Shaping a nanobody against ribosomal protein uS11

The target is bacterial uS11, a protein of the small ribosomal subunit: MARPQRTRRDRRTARKEKKNVPTGQVHIHASFNNTIVTITDLQGNTLCWASSGSAGFKGSRKSTPFAGQLAAQSAAQTARADFNMREVDVFVKGPGPGRESSVRSVQAAGLIVRSITDITPLPHNGCRPPKKRRV

The starting binder is a nanobody of 120 residues: QVQLQESGGGSVQAGGSLRLSCVASGSILSFNRMDWYRQAPGKQRELVAGIWRIGVTNYGDFVKGRFTISRDNAKNTVYLQMDSLKPEDTAVYYCAAGRNPRIGGPMDYWGHGTQVTVSS

Computed backbone of the complex, before any changes:
């Protein structure tokens, strides 16, 4: 056990310097074609992220809910591994079909979800043309 | 201004079931979370179950799969199905609604409670 911890032939610690961010935020943007999952500290500084594109989907399945679920899993696993993250507040934006499933993937990756806030803008007749909603 | 009204409480023997209802005077979709809490005499109030607006649910550790929270948005109603009841479940059960709470944190509106009594 070297006095300076780096001299103990710690080739495994050289693989990553760990920042300790035990509580952070998960921001899920679930559009129709893409899911982007961004993990931040409590001040909003980005720590890691993944998207359905960055999860390796190409030409076959990048617009599926499963691609979004894998993005959420990937980002959450990185947050746990690299930042020792344990708890998160989750913010969900967008109407995409994988909204609930992406949050479940964050939970399944082992992050404790303290809160879930849906920040999706709601359509209003006065705020936008009624394109596909006629009422 | 939002009012929550619980119903469905009562007396039942151990092993029995009850279904609690909580009717809101306005749309429950205006809240990100609806909870059921319980409080037995001389004990701290504790979270039984909660449901987020997006459908994700959470349960207190003591529930162990015996209770189920659900909701009907059209009726502005949240339910707690309570199965395999034990005497330890005897308490006043409260419905609560929160705009953006954390789990177990302060809630914005509370019902008046409904008594559940489980006898040996």
């Amino acid at each position: 056990m070297a006095r300076p911890q780096r001299t103990r032939r710690d080739r495994r610690t050289a693989r990553k310097e760990k920042k300790n961010v035990p509580t952070g935020q998960v921001h899920i943007h679930a559009s129709f074609n893409n899911t982007i999952v961004t993990i931040t500290d409590l001040q909003g500084n980005t720590l890691c992220w993944a998207s359905s594109g960055s999860a390796g989907f190409k030409g076959s399945r990048k617009s599926t809910p499963f691609a979004g679920q894998l993005a959420a899993q990937s980002a959450a696993q990185t947050a746990r591994a690299d930042f020792n993250m344990r708890e998160v507040d989750v913010f969900v934006k967008g109407p995409g079909p994988g909204r609930e499933s992406s949050v479940r993937s964050v939970q399944a990756a082992g992050l404790i979800v303290r809160s879930i806030t849906d920040i999706t803008p709601l359509p209003h007749n006065g705020c936008r043309p009624p394109k596909k909603r006629r009422v | 201004q939002v009012q929550l009204q619980e119903s469905g409480g009562g007396s039942v023997q151990a092993g029995g079931s009850l279904r609690l209802s909580c009717v809101a005077s306005g749309s429950i979709l205006s809240f990100n979370r609806m909870d059921w809490y319980r409080q037995a005499p001389g004990k701290q109030r504790e979270l039984v179950a909660g449901i987020w607006r997006i459908g994700v649910t959470n349960y207190g550790d003591f529930v162990k799969g015996r209770f189920t929270i659900s909701r009907d948005n059209a009726k502005n109603t949240v339910y707690l199905q309570m199965d395999s009841l034990k005497p330890e479940d005897t308490a006043v059960y409260y419905c609560a609604a929160g705009r953006n709470p954390r789990i177990g944190g302060p809630m914005d509106y509370w019902g008046h409670g409904t008594q559940v009594t489980v006898s040996s």

Residues are numbered sequentially along each chain, not by an antibody scheme. The target site combines a helical face (Arg99 to Gln107), a loop (Val113, Arg114) and a strand (Ser115 to Thr117). At the start, the binder's CDR2 lays Trp52, Ile54 and Val56 around target Ile116, while its CDR3 meets target Arg114. All structures and binding effects here come from computer prediction, not from laboratory tests. Each variant is built on the working design, the best so far, and compared with it.

How does predicted affinity change with L29A/G98A/R99E? It falls, and the variant has no reliable pose. Binder Leu29 in CDR1 and Gly98 and Arg99 in CDR3 make no steady target contact beforehand, so contacts do not explain the drop. Altered loop shape or the charge reversal may be responsible. The starting design stays.

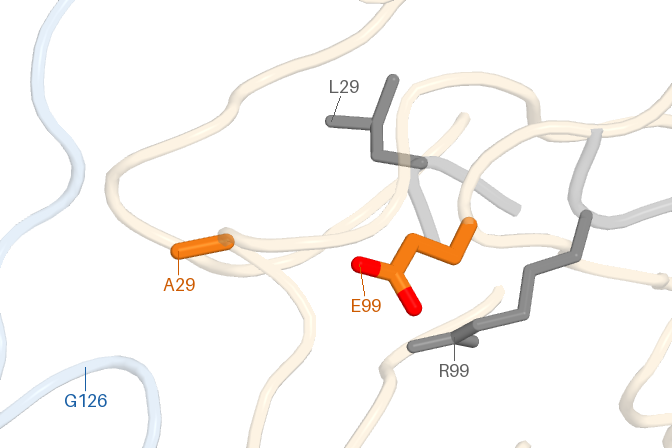
R99E and L29A near target Gly126, with old side chains gray, new ones orange and target residues blue. Throughout, dashed lines are the polar contacts of just the one model drawn; the text counts only contacts that most of the models share.

Where does R53K/I54L stand against the working design in predicted binding? About level. In CDR2, Lys53 loses the hydrogen bond that Arg53 makes to the backbone of target Asp118. Leu54 rests on target Val92, whereas Ile54 lies against target Val103 and Ile116. A similar hydrophobic side chain seems acceptable here, but neither swap is kept.

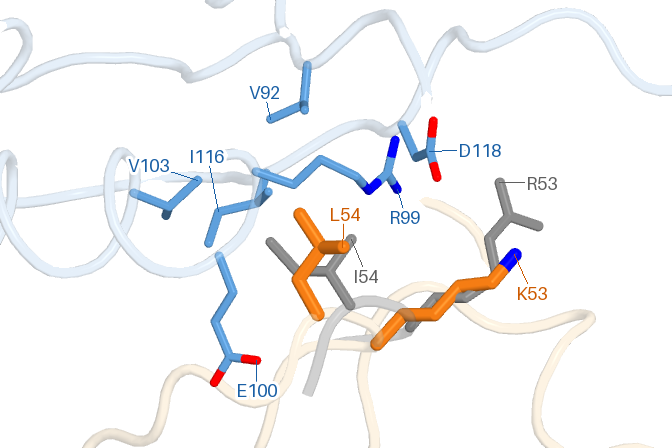
I54L and R53K with target Val92, Val103, Ile116 and Asp118.

Does T57E/R102T favour or disfavour predicted binding? It favours it. In CDR2, Thr57 has no steady partner, but Glu57 forms a salt bridge with target Arg104, which binder Val56 now also touches. In CDR3, Thr102 only grazes target Arg114 and Ser115, giving up Arg102's salt bridge to target Asp89 but removing a positive charge beside Arg114. Both swaps plausibly suit this arginine-rich surface, and the pair becomes the working design.

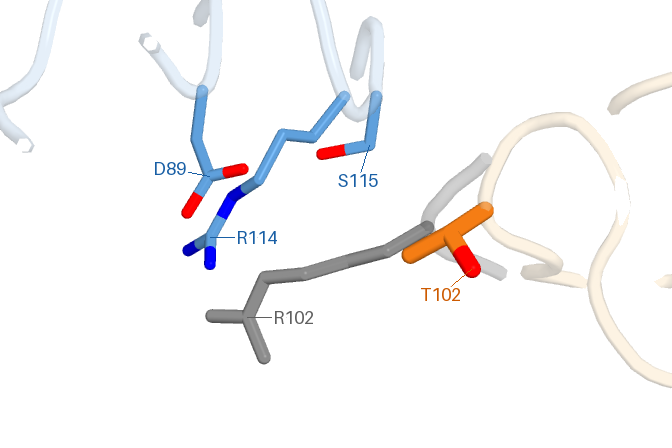
R102T with target Asp89, Arg114 and Ser115.

What happens to predicted affinity with V56E/I103V? It falls sharply, with no dependable pose. Binder Val56 sits against target Val103, Arg104 and Ile116, a largely hydrophobic spot where burying a carboxylate is probably costly. Binder Ile103 bonds to target Arg114 through its backbone, which valine could also do. Suspicion falls on V56E, and both swaps are dropped.

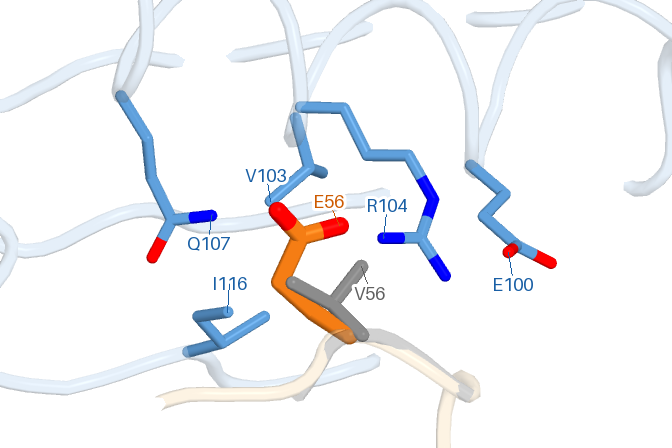
V56E overlaid on the earlier design's pose, with target Val103, Arg104 and Ile116.

How does I54W/E57D compare in predicted binding? It is far behind, and no convincing complex emerges. Binder Ile54 now lies against target Val92 and Arg99, where tryptophan may be too bulky. Aspartate keeps the charge of binder Glu57 but is one carbon shorter, perhaps too short to reach target Arg104. Neither is retained.

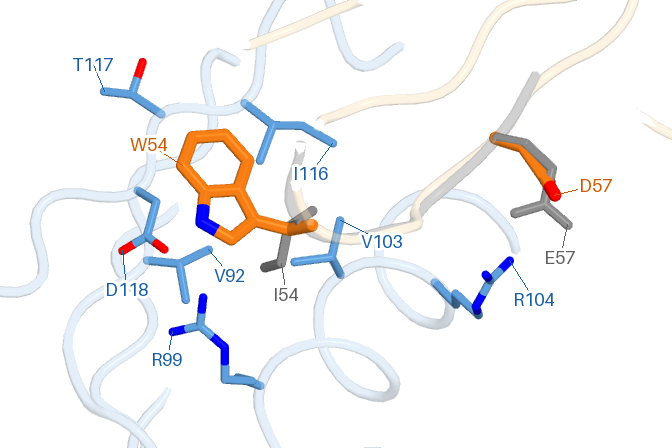
I54W and E57D overlaid on the earlier design's pose, with target Val92, Arg99 and Arg104.

Is N32D/V56Y expected to help or hinder binding? It hinders it. In CDR1, Asp32 loses Asn32's hydrogen bond to the backbone of target Ile116. Binder Tyr56 keeps valine's contacts and hydrogen-bonds to target Gln107, while binder Ile54 gains target Asp118 and binder Pro101 gains a backbone bond to Ile116. However, binder Trp52 leaves target Ser115, and binder Gly55 and Glu57 both lose their bonds to target Arg104. The larger ring may displace CDR2. The working design stands.

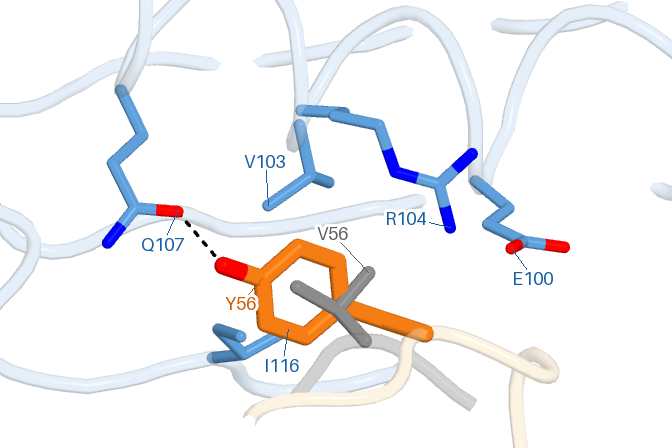
V56Y with target Val103, Arg104, Gln107 and Ile116.

How does predicted affinity respond to E57V/N58T? It drops steeply, and the pose becomes uncertain. Valine cannot replace binder Glu57's salt bridge with target Arg104, and the shorter threonine may miss binder Asn58's hydrogen bond to target Gln107. Disturbing two neighbouring polar links to the helix probably costs too much, so the variant is set aside.

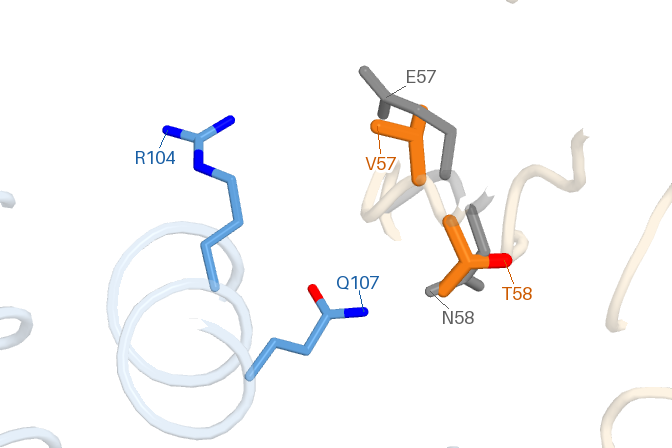
E57V and N58T with target Arg104 and Gln107.

Where does N32Y/I103L rank in predicted binding? Ahead of the working design. Binder Tyr32 gives up asparagine's hydrogen bond to target Ile116 and only brushes target residues 116 to 118. Binder Leu103 keeps the backbone bond to target Arg114 and also packs against that residue, while binder Trp52 gains target Val113. The extra packing may outweigh the lost bond. Both swaps carry forward.

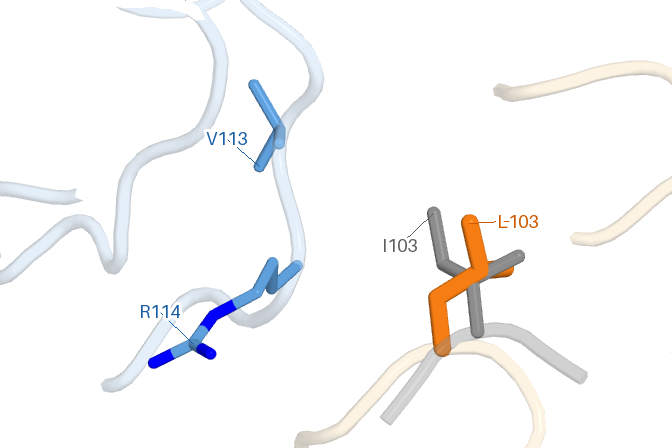
I103L with target Val113 and Arg114.

Does Y32N/I54K/G55D favour predicted binding? It strongly disfavours it, leaving no trustworthy pose. Binder position 32 merely returns to asparagine, which makes the CDR2 swaps likelier causes. Ile54 nestles among target Val92, Arg99, Glu100 and Ile116, and lysine would bring charge into that packing. Gly55 bonds through its backbone to target Arg104, in a turn that aspartate may strain. None is kept.

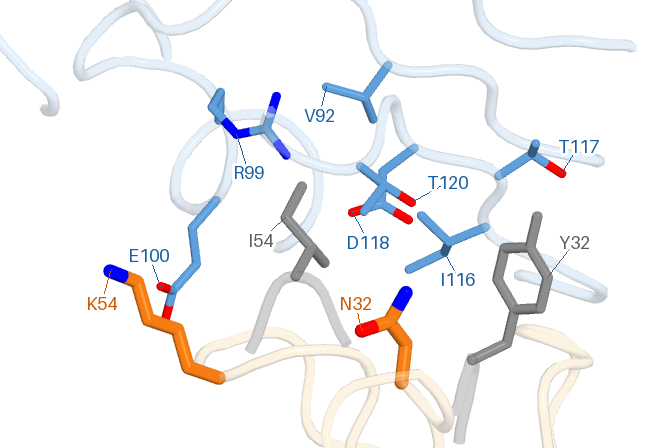
I54K and Y32N overlaid on the earlier design's pose, with target Val92, Arg99, Glu100 and Ile116.

What does I54G/V56L do to predicted affinity? It lowers it greatly, and no pose is well supported. Binder Ile54 and Val56 both contact target Ile116. Glycine removes one of those side chains entirely, while leucine lengthens the other and moves its branch point. Hydrophobic contact here probably depends on shape too. The working design is unchanged.

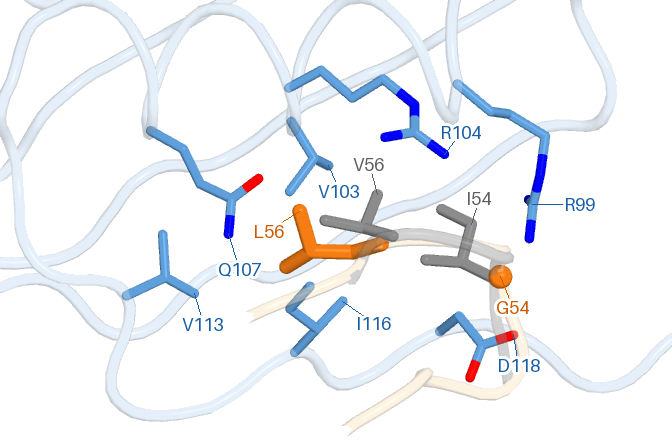
V56L and I54G overlaid on the earlier design's pose, with target Val103, Arg104 and Ile116.

How does V56W/T102L measure up in predicted binding? It trails badly, without a credible pose. Tryptophan probably overfills the space binder Val56 occupies between target Val103, Arg104 and Ile116. Binder Thr102 makes only glancing contact with target Arg114 and Ser115, and leucine's share of the loss is unclear. Both are discarded.

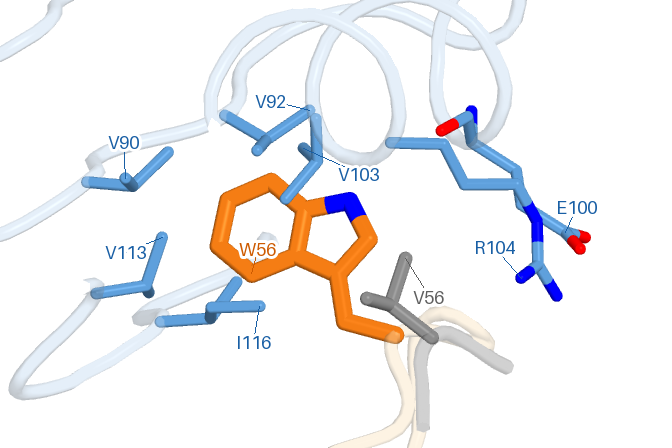
V56W overlaid on the earlier design's pose, with target Val103, Arg104 and Ile116.

Is R53K/G55S predicted to help or hurt binding? It does neither. Binder Arg53 by now hardly reaches target Asp118, and Lys53 has no steady partner. Binder Ser55 preserves glycine's backbone bond to target Arg104, although binder Val56 loses contact with that arginine. The turn apparently accepts a small side chain, but the swaps are not adopted.

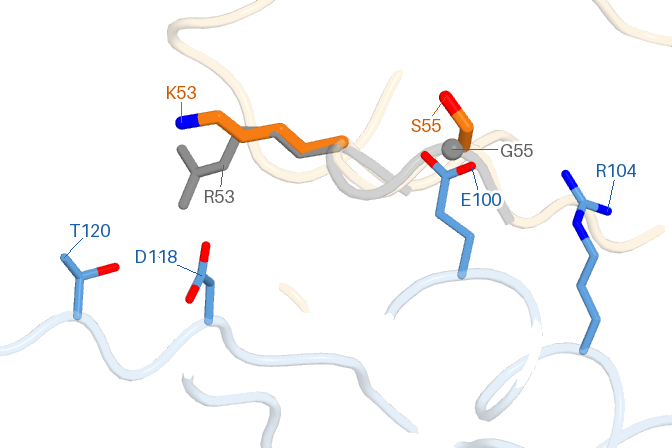
G55S and R53K with target Glu100, Arg104 and Asp118.

How does predicted affinity move with W52F/L103S? It holds about steady. Binder Phe52 still covers target Ser115 and Ile116 but loses tryptophan's contact with target Val113. Binder Ser103 loses leucine's packing on target Arg114 and keeps the backbone bond. The surviving contacts may therefore be the ones that matter most. The working design remains.

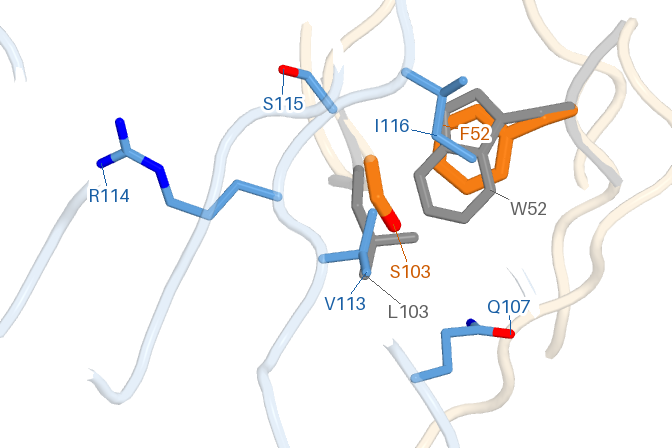
W52F and L103S with target Val113, Arg114, Ser115 and Ile116.

Where does S30R/R99N/L103V stand in predicted binding? It moves ahead. Binder positions 30 in CDR1 and 99 in CDR3 have no steady target contact before or after. Binder Val103, like leucine, bonds to the backbone of target Arg114 and packs against it, so contacts do not account for the gain. Valine's acceptance here does point further toward V56E as the problem in V56E/I103V. All three swaps join the working design.

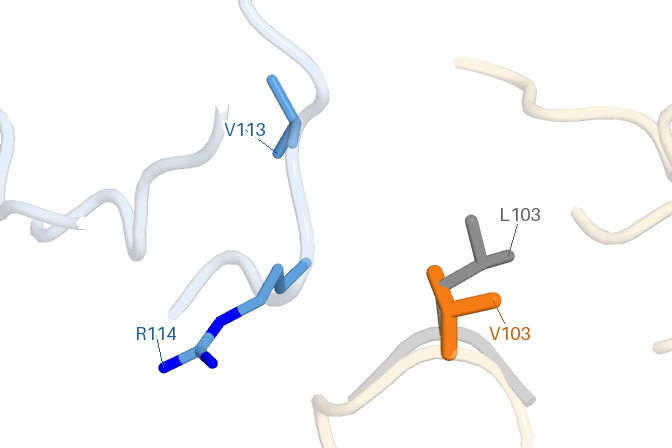
L103V with target Val113 and Arg114.

Does I54D/P101K favour or disfavour predicted binding? It disfavours it heavily, with no settled pose. Aspartate would put a negative charge where binder Ile54 touches target Arg99, Glu100 and Ile116. Binder Pro101 makes a backbone bond with Ile116, and lysine may loosen the CDR3 shape that presents it. Neither goes forward.

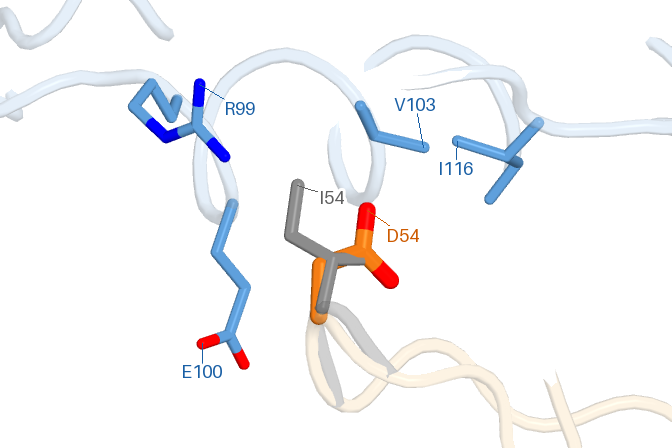
I54D overlaid on the earlier design's pose, with target Arg99, Glu100, Val103 and Ile116.

What change in predicted affinity follows T102V/V103F? A decline. Binder Val102 rests on target Ser115, which threonine only skims. Binder Phe103 retains the backbone bond to target Arg114 but loses valine's packing there. Serine also lacks that packing without an evident penalty, so the ring's bulk or the lost hydroxyl at 102 may matter more. The pair is dropped.

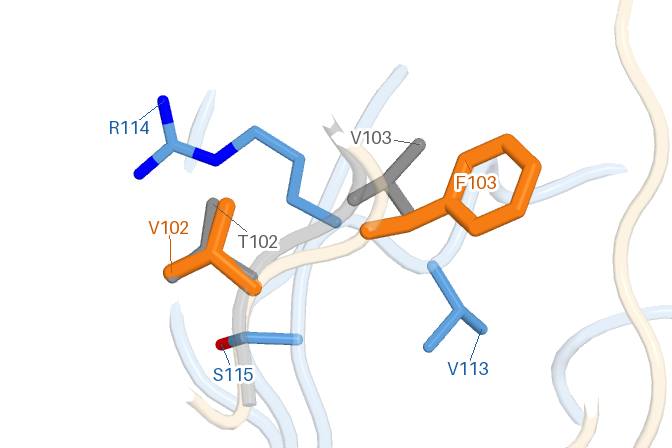
V103F and T102V with target Val113, Arg114 and Ser115.

How does W52M/E57Q fare in predicted binding? It lands far behind, with no reliable pose. Flexible methionine replaces the flat ring that binder Trp52 spreads over target Val113, Ser115 and Ile116. Glutamine could keep binder Glu57's backbone bond to target Gln107, but lacks the charge for its salt bridge with target Arg104. Either loss could contribute, and neither swap is kept.

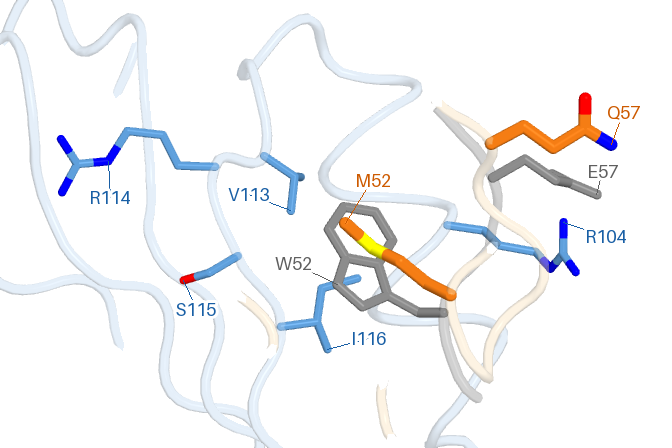
W52M and E57Q with target Arg104, Val113, Ser115 and Ile116.

Which design is best overall? The one carrying S30R/N32Y/T57E/R99N/R102T/I103V, which has a confidently modelled interface and is predicted to bind far better than the start.

Its sequence is: QVQLQESGGGSVQAGGSLRLSCVASGSILRFYRMDWYRQAPGKQRELVAGIWRIGVENYGDFVKGRFTISRDNAKNTVYLQMDSLKPEDTAVYYCAAGNNPTVGGPMDYWGHGTQVTVSS

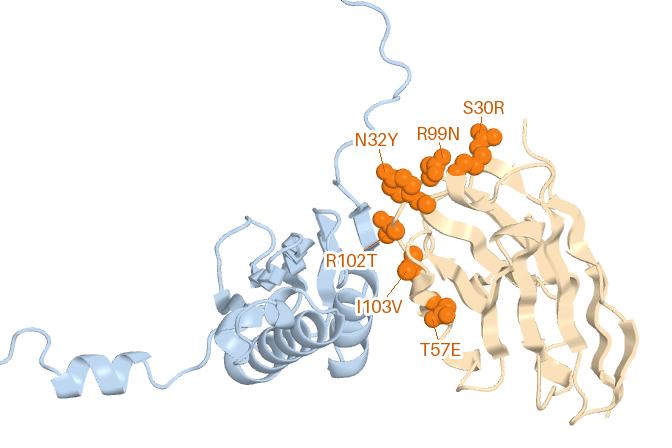
The final complex, with the target pale blue, the binder pale orange and side chains that differ from the start as orange spheres.

What does this target want from a binder? The predictions favour a closely fitted hydrophobic CDR2 around target Ile116: an aromatic ring at binder position 52, isoleucine or leucine at 54, and compact valine at 56. Beside these, they favour glycine or serine at 55 and glutamate at 57, holding target Arg104 by a backbone bond and a salt bridge.

In CDR3, they favour backbone bonds from binder Pro101 to target Ile116 and from position 103 to target Arg114, with a modest side chain such as valine at 103 and threonine at 102. Predicted binding suffers in variants with charge or extra bulk at 54 or 56, glycine at 54, methionine at 52, phenylalanine at 103, or aspartate, glutamine or valine in place of Glu57. Because swaps always come in groups, these single-position preferences remain inferences.